Residue by residue: a nanobody against the bacterial toxin CcdB

The target is CcdB, a bacterial toxin that poisons DNA gyrase, and the binder is a nanobody, a single antibody domain that grips mainly through three loops, CDR1 to CDR3. Every structure and every effect on binding described here was computed, not measured.

Target, CcdB: MAQFDVYAPANGTALVVDIQSDVLDGLATRAVIPLVPLQAAPKPIIRLNPMMDVNGIAHSLMTDWMSAVPKSVLGQPVTNLAAHRDSIVSAVDMLVTGI
Starting nanobody: QVQLVESGGGLVQPGGSLRLSCAASGSGVISLQRGWYRQAPGKQRELVAHISALGITKYADSVKGRFTISRDNAKNTVYLQMNSLKPEDTAVYYCNEKVLKFYEDEDPSFDIEFSWGQGTQVTVSS

Predicted complex (target, then binder):
């Protein structure tokens, strides 16, 4: 598993993106942020919930829903969002520092 | 399974106050966001307020400054304090929760689920 790997749920359409640094790969948990298809997403909070395309479908990054889950529940990644790194890191910076 | 129980609705005069409660039950879930929606007769259900697991709040423009959403993690309960109530606030108020569930047993997996309560009536009338 790598930073920005995206995982699908057992049921439903909301995905999660793994934002945990690769240097922390030894931990039993991963920090994840849900990705919700735009049609099902709450009204976005400026800078906190950027939109990004995931396998051809627009999603909202729900940064304020950040959670930690056991590695074992994630399974195999369906894609990787490293191409959106700047957007994701900017949203996380907003959450943590407010800048 | 997450189950949501709303309480605190009732009849109140204009300018009055009510506090709604939404208690959640269920194990093996992470609360991502809980909130209140309302539906007046003949209208579509609309967002009133929500609070994320990290405490980030959002309010509909029509209730800003009058309503306050808060959370008591020990009781797994979210509150909506409604002050300066107006006849336009008359509606059925529904609790909604978005949760992350995960299973660590034979078939490890996760899900993100949306759940609704049964609703509680708020009536603002002279």
């Amino acid at each position: 598993m790598a930073q920005f790997d995206v995982y699908a749920p057992a049921n439903g359409t909301a995905l999660v993106v793994d934002i945990q640094s690769d240097v922390l790969d030894g931990l039993a948990t991963r920090a994840v942020i849900p990705l919700v298809p735009l049609q099902a997403a709450p009204k976005p909070i400026i800078r906190l919930n950027p939109m990004m395309d995931v396998n051809g479908i627009a999603h909202s990054l729900m940064t304020d829903w950040m959670s930690a889950v056991p590695k074992s529940v994630l399974g195999q990644p369906v894609t990787n969002l490293a191409a959106h790194r700047d957007s994701i890191v900017s949203a996380v910076d907003m959450l943590v520092t407010g800048i | 399974q997450v189950q949501l129980v709303e309480s605190g609705g009732g009849l109140v005069q204009p300018g009055g106050s009510l506090r709604l409660s939404c208690a959640a039950s269920g194990s093996g879930v992470i609360s991502l966001q809980r909130g209140w929606y309302r539906q007046a007769p003949g209208k579509q259900r609309e967002l009133v307020a929500h609070i994320s697991a990290l405490g980030i709040t959002k309010y509909a423009d029509s209730v800003k400054g009058r309503f306050t959403i808060s959370r008591d993690n020990a009781k797994n309960t979210v509150y909506l304090q409604m002050n300066s109530l107006k006849p336009e606030d008359t509606a059925v108020y529904y609790c909604n929760e978005k949760v992350l569930k995960f299973y660590e047993d034979e078939d490890p997996s996760f899900d993100i689920e949306f759940s609704w309560g049964q609703g509680t009536q708020v009536t603002v009338s002279s």

Residues are numbered sequentially along each chain. The site on the target combined a nonpolar surface (Y7, V16, V69, P70, V73, L74) with the loops 8–14, 41–48 and 63–66, where backbone groups, acidic D64 and the broad ring of W65 were exposed. In the starting model, CDR1 and CDR2 lay over W65 and D64, while the long CDR3 covered the nonpolar surface and the loop at A10 and N11. This nanobody was the first current lead; each step altered the lead of the moment.

The first step combined L32I in CDR1, S52M in CDR2 and S109H in CDR3. In the lead, L32 lay against the target's W65, the S52 side chain hydrogen-bonded to the backbone of D64, and S109 only grazed A10 and V73. Carrying all three, the nanobody was probably a weaker binder than the current lead, which was kept. The modelled pose shifted: I32 merely brushed M66 and S67, M52 had no lasting contact, and H109 rested on A10. Methionine's nonpolar side chain probably could not replace serine's polar contact.

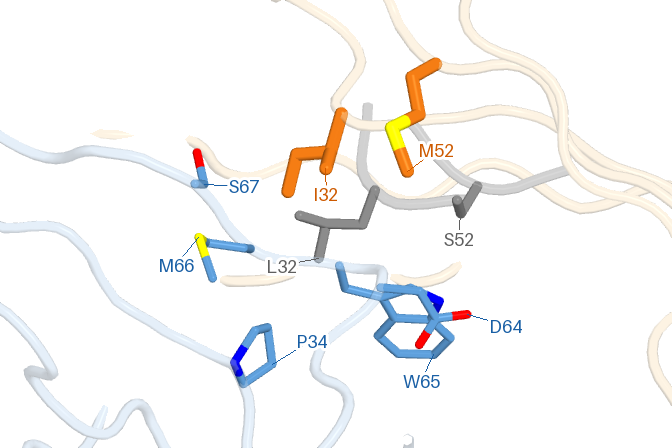
L32I and S52M beside target residues P34, D64, W65, M66 and S67, with the old side chains gray, the new ones orange and the target's residues blue. In every panel, a dashed line is a polar contact in that particular model; some don't hold up in repeat predictions, and the text doesn't count them.

The next step joined S52D and I56L in CDR2 with F102P in CDR3. S52 and I56 both touched the target's D64, and F102 covered P70 and V73. Assessed by prediction, this variant fell far behind the current lead, which stayed in place. No reliable pose emerged, so its contacts cannot be read. One plausible factor is charge: D52 would put a second acid near D64.

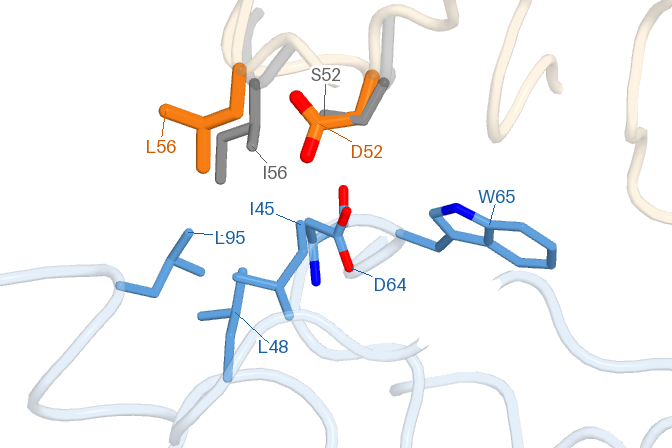
S52D and I56L, laid onto the earlier design's pose, near target residues I45, L48, D64, W65 and L95.

Then came I56V in CDR2 with K98Y and S109G in CDR3. I56 touched D64, K98 lay on W65, and S109 made only slight contact with A10 and V73. Judged against the current lead, the variant's predicted hold on the target was firmer, and it became the new lead. V56 reached L48 as well as D64. The Y98 side chain hydrogen-bonded to the backbone of A40 and covered P42 and W65, while G109 still only grazed V73. Tyrosine probably suited this spot by offering both an aromatic ring and a polar group, though the three substitutions cannot be credited separately.

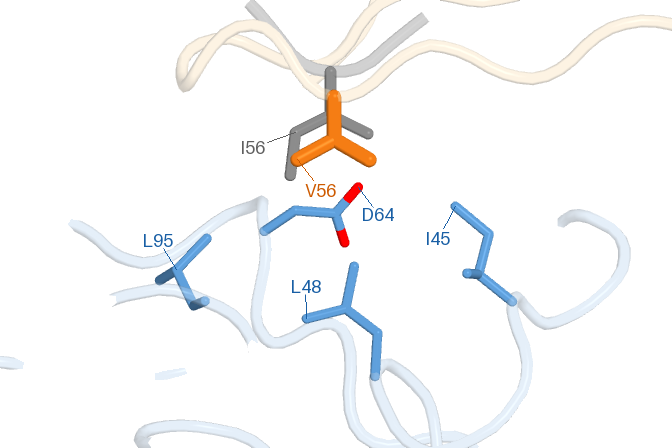
I56V near target residues I45, L48, D64 and L95.

I112L, in CDR3, was tested alone. I112 sat against the target's A14 and P34. When leucine was introduced, the modelled complex was much weaker, and the lead did not change. L112 kept A14 but lost P34, and the neighboring D111 lost its hydrogen bond to the backbone of A10. Since the two side chains are equal in size and similarly nonpolar, the likely difference is shape.

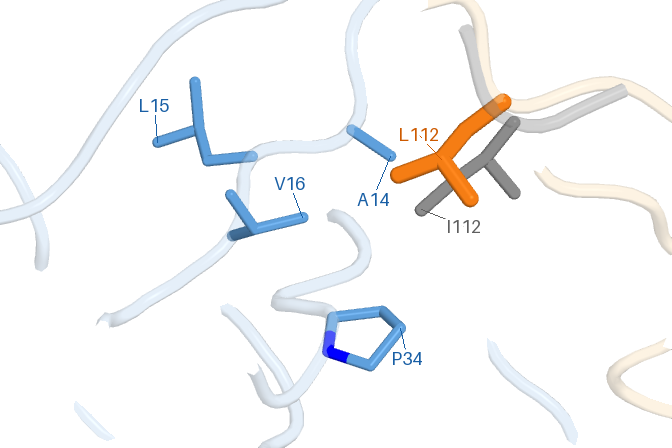
I112L near target residues A14, L15, V16 and P34.

A further step brought together Q33F in CDR1 and F102L and I112M in CDR3. Q33 packed against W65 and hydrogen-bonded to it, F102 covered V69, P70 and V73, and I112 touched A14 and P34. By prediction, the trio appeared to compromise binding, and the lead was retained. L102 kept all of its predecessor's contacts, and M112 even added L15 and V16. F33 still lay on W65 but lost the hydrogen bond, as expected of a side chain with no polar group. That may have contributed, but the step does not isolate it.

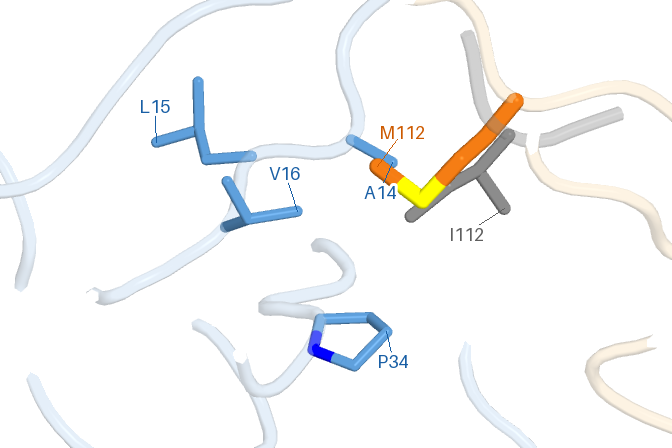
I112M near target residues A14, L15, V16 and P34.

Three CDR3 substitutions followed: Y98R, Y103F and F110L. Y98 bonded to the backbone of A40 and covered P42 and W65; Y103 rested on A10; F110 filled a nonpolar area formed by Y7, A8, P9, V16 and L74, with a backbone-to-backbone hydrogen bond to A10. Carrying these changes, the nanobody was probably a far weaker binder than the current lead, which stood. R98 kept only W65, F103 barely met the target, and L110 touched P9, A14 and V73 instead. Leucine, smaller and not aromatic, probably filled the space of F110 poorly.

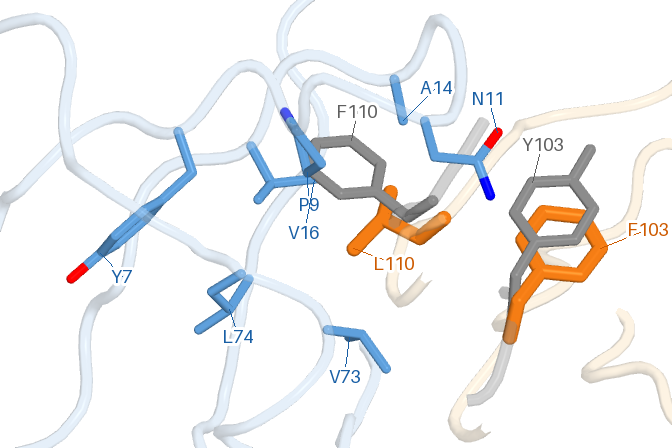
Y103F and F110L near target residues Y7, P9, N11, A14, V16, V73 and L74.

L32Q in CDR1 was next combined with Y98N and D111N in CDR3. L32 lay on W65, Y98 held A40, P42 and W65, and the D111 side chain hydrogen-bonded to the backbone of A10 and N11 and to the side chain of N11. Assessed in the same computed way, the variant greatly underperformed the current lead, which was kept. Q32 found no stable partner, N98 kept only W65, and N111 was left with one hydrogen bond, to the backbone of N11. Asparagine is close to aspartate in size but uncharged, so the lost charge may have mattered.

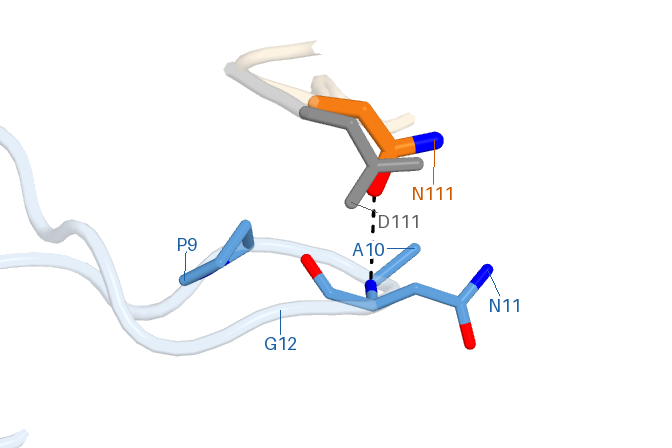
D111N near target residues P9, A10, N11 and G12.

The following step used L32I in CDR1, S52A in CDR2 and F102W in CDR3. L32 touched W65, S52 hydrogen-bonded to the backbone of D64, and F102 covered V69, P70 and V73. Judged against the current lead, the variant's expected hold on the target was looser, so the lead remained. The pose shifted again: I32 moved to S67, A52 touched nothing steadily, and L54 lost D64 and L95. W102 kept the contacts of F102. Alanine lacks the hydroxyl group that let serine hydrogen-bond, a likely part of the loss.

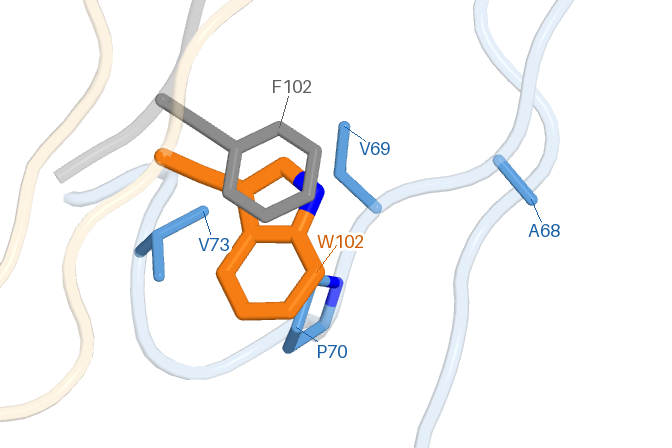
F102W near target residues A68, V69, P70 and V73.

L100F, in CDR3, was a single substitution. L100 had only skimmed S67 and V69. When phenylalanine was introduced, the predicted complex was tighter, and this variant became the lead. F100 lay firmly against V16, V32, S67 and V69, and K58 in CDR2 gained contact with P44. The larger aromatic side chain probably covered more of the target's nonpolar surface.

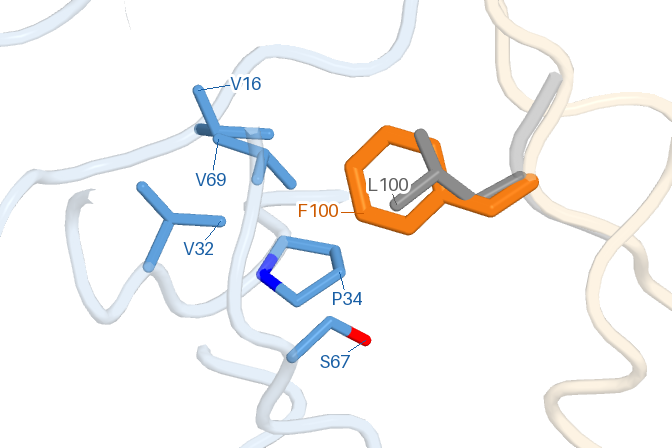
L100F near target residues V16, V32, P34, S67 and V69.

L54V, in CDR2, was also made alone. L54 packed against D64 and L95. In the predictions, the substitution appeared to be neutral, and the lead was left as it was. V54 only grazed those two residues, and K58 lost P44. Valine is the smaller side chain, which probably explains the thinner contact; the contacts do not explain why this cost nothing.

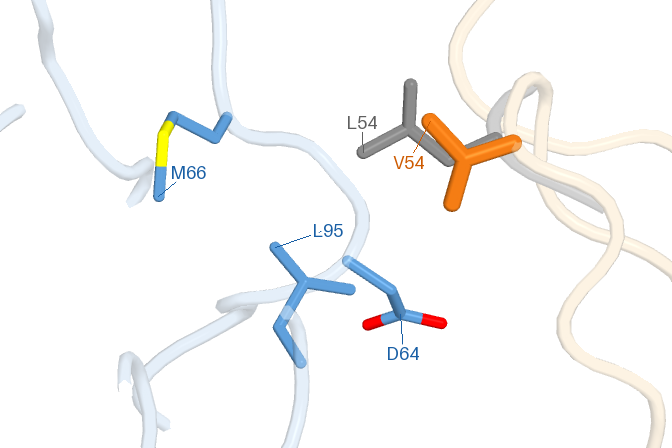
L54V near target residues D64, M66 and L95.

S52I in CDR2 was then combined with Y98L and D111V in CDR3. S52 touched D64, Y98 held A40, P42 and W65, and the D111 side chain hydrogen-bonded to the backbone of A10, N11 and G12 and to the N11 side chain. Carrying the three, the nanobody was probably a far weaker binder than the current lead, which was not replaced. I52 still met D64, but L98 kept only W65, and V111 merely packed against N11. Valine's nonpolar side chain cannot form the hydrogen bonds that aspartate made, a likely contributor.

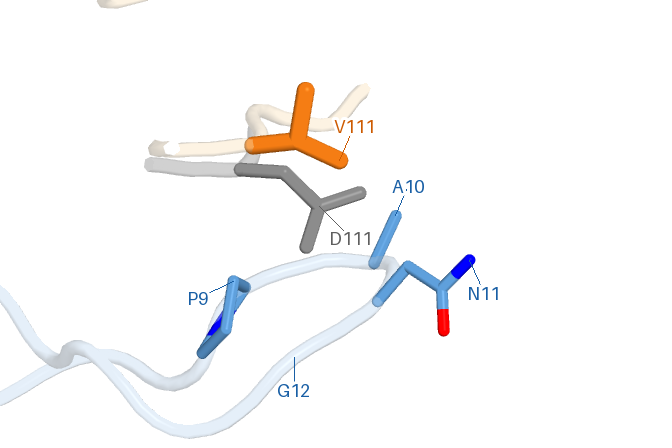
D111V near target residues P9, A10, N11 and G12.

Another step joined A53K in CDR2 with F100L and F102L in CDR3. A53 had no steady contact, F100 covered V16, V32, S67 and V69, and F102 lay on V69 and V73. Assessed by the same predictions, the variant outperformed the current lead and took its place. The K53 side chain hydrogen-bonded to the backbone of M66, and L102 kept both valines, but L100 fell back to grazing S67 and V69. Lysine is long and polar enough to reach a partner that alanine could not, which may have helped; the step does not show how much each substitution contributed.

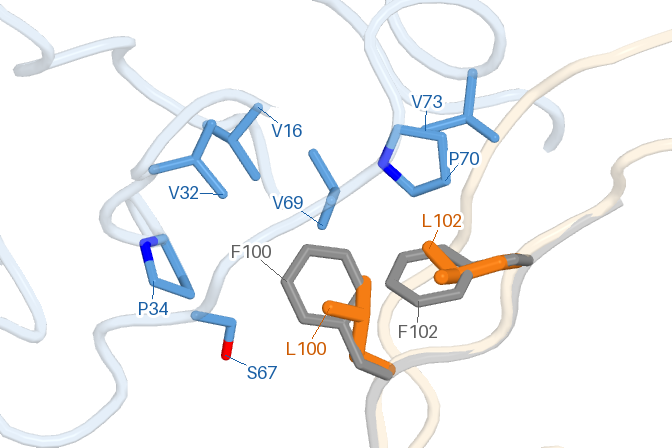
F100L and F102L near target residues V16, V32, P34, S67, V69, P70 and V73.

L100T, G109L and F110H, all in CDR3, came next. L100 and G109 made only slight contacts, whereas F110 sat on Y7, A8, P9, V16 and L74. Judged against the current lead, the variant's predicted hold on the target was far looser, and the lead was unchanged. The model gave no dependable pose. Histidine is more polar than phenylalanine and probably suited that nonpolar area less well.

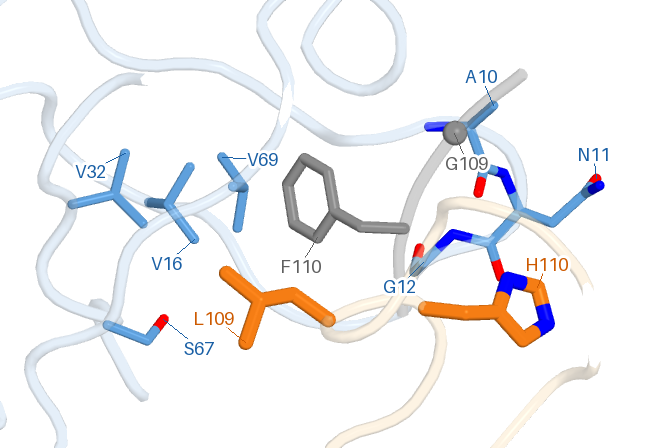
G109L and F110H near target residues A10, N11, G12, V16, V32, S67 and V69.

The next combination was L32F in CDR1, L54R in CDR2 and G109S in CDR3. L32 lay on W65, L54 packed against D64 and L95 and shared a backbone-to-backbone hydrogen bond with D64, and G109 skimmed V73. When the three were introduced, the modelled complex was much weaker, so the lead was kept. The pose shifted, F32 barely met S67, S109 only grazed A10 and V73, and R54 touched nothing steadily. Arginine's large, charged side chain was probably a poor match for nonpolar L95.

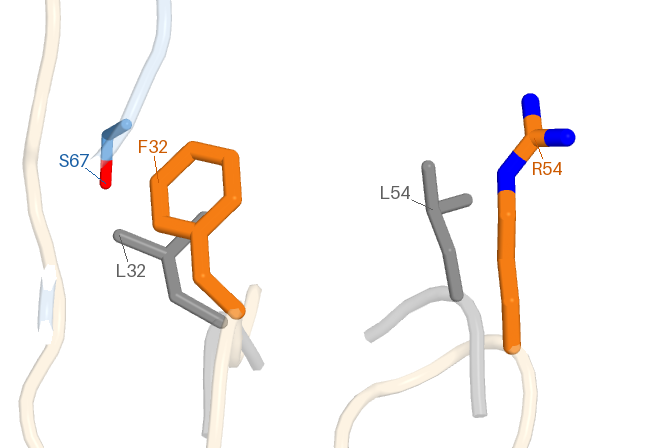
L32F and L54R near target residue S67, with the old binder laid onto the new pose.

L102W, in CDR3, was made alone. L102 packed against V69 and V73. By prediction, the substitution appeared to compromise binding severely, and the lead held. W102 touched P70 as well as both valines, yet Y103 and D111 lost their packing on A10, and D111 lost its hydrogen bond to the backbone of G12. Tryptophan's bulk probably disturbed its neighbors.

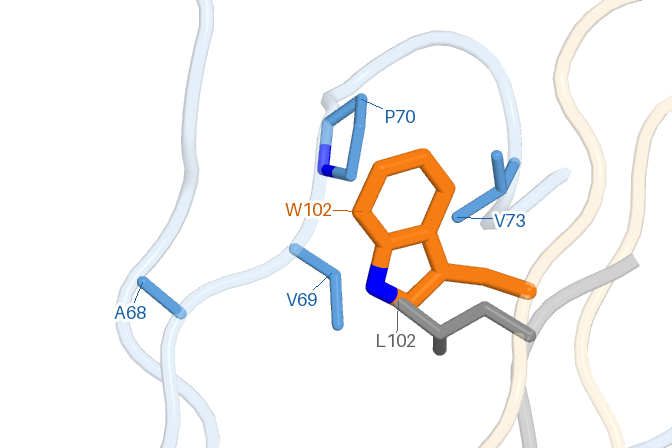
L102W near target residues A68, V69, P70 and V73.

L32K in CDR1, S52G in CDR2 and F110W in CDR3 were combined in the step that followed. L32 touched W65, S52 packed against D64 and hydrogen-bonded to its side chain, and F110 covered Y7, A8, P9, V16 and L74. Carrying them, the nanobody was probably a far weaker binder than the current lead, which stayed. No trustworthy pose was obtained. Tryptophan may simply be too large for the place of F110.

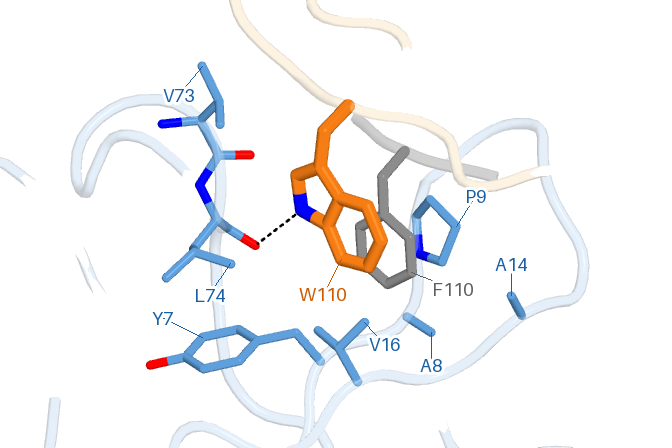
F110W near target residues Y7, A8, P9, A14, V16, V73 and L74.

That was the last step. The best design overall was therefore the one carrying A53K, I56V, K98Y, F102L and S109G, with leucine again at position 100. It was predicted to bind far better than the starting nanobody.

Final nanobody: QVQLVESGGGLVQPGGSLRLSCAASGSGVISLQRGWYRQAPGKQRELVAHISKLGVTKYADSVKGRFTISRDNAKNTVYLQMNSLKPEDTAVYYCNEYVLKLYEDEDPGFDIEFSWGQGTQVTVSS

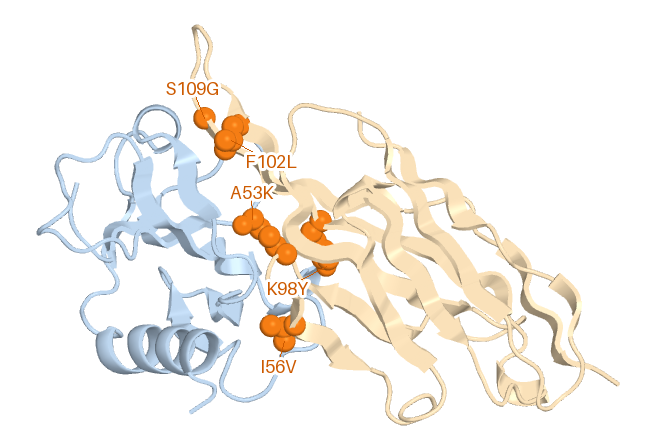
The whole final complex, with the target pale blue, the binder pale orange and the side chains that differ from the start shown as orange spheres.

For this target, the predictions favor a CDR3 that matches the nonpolar surface closely. Position 110 appears to want phenylalanine: leucine, histidine and tryptophan all fell far behind, though always in company. Position 112 favors isoleucine, since leucine alone was costly. Position 102 accepted phenylalanine or leucine in leading designs, but tryptophan alone did badly. At position 100, phenylalanine alone helped, yet the best design has leucine there.

Polar contacts matter beside that surface. Aspartate at 111 suits the loop from A10 to G12, and tyrosine at 98 suits A40, P42 and W65; their replacements lost, but only in combinations. The same caution applies to L32 and Q33 at W65, to S52 at D64, and to K53 at the backbone of M66. Position 54 tolerated valine as well as leucine.

The predictions advise against extra bulk at 102, nonpolar or uncharged replacements at 111, and an acid facing D64. They also warn against counting contacts alone: the tryptophan at 102 touched more of the target and was still predicted to bind far worse.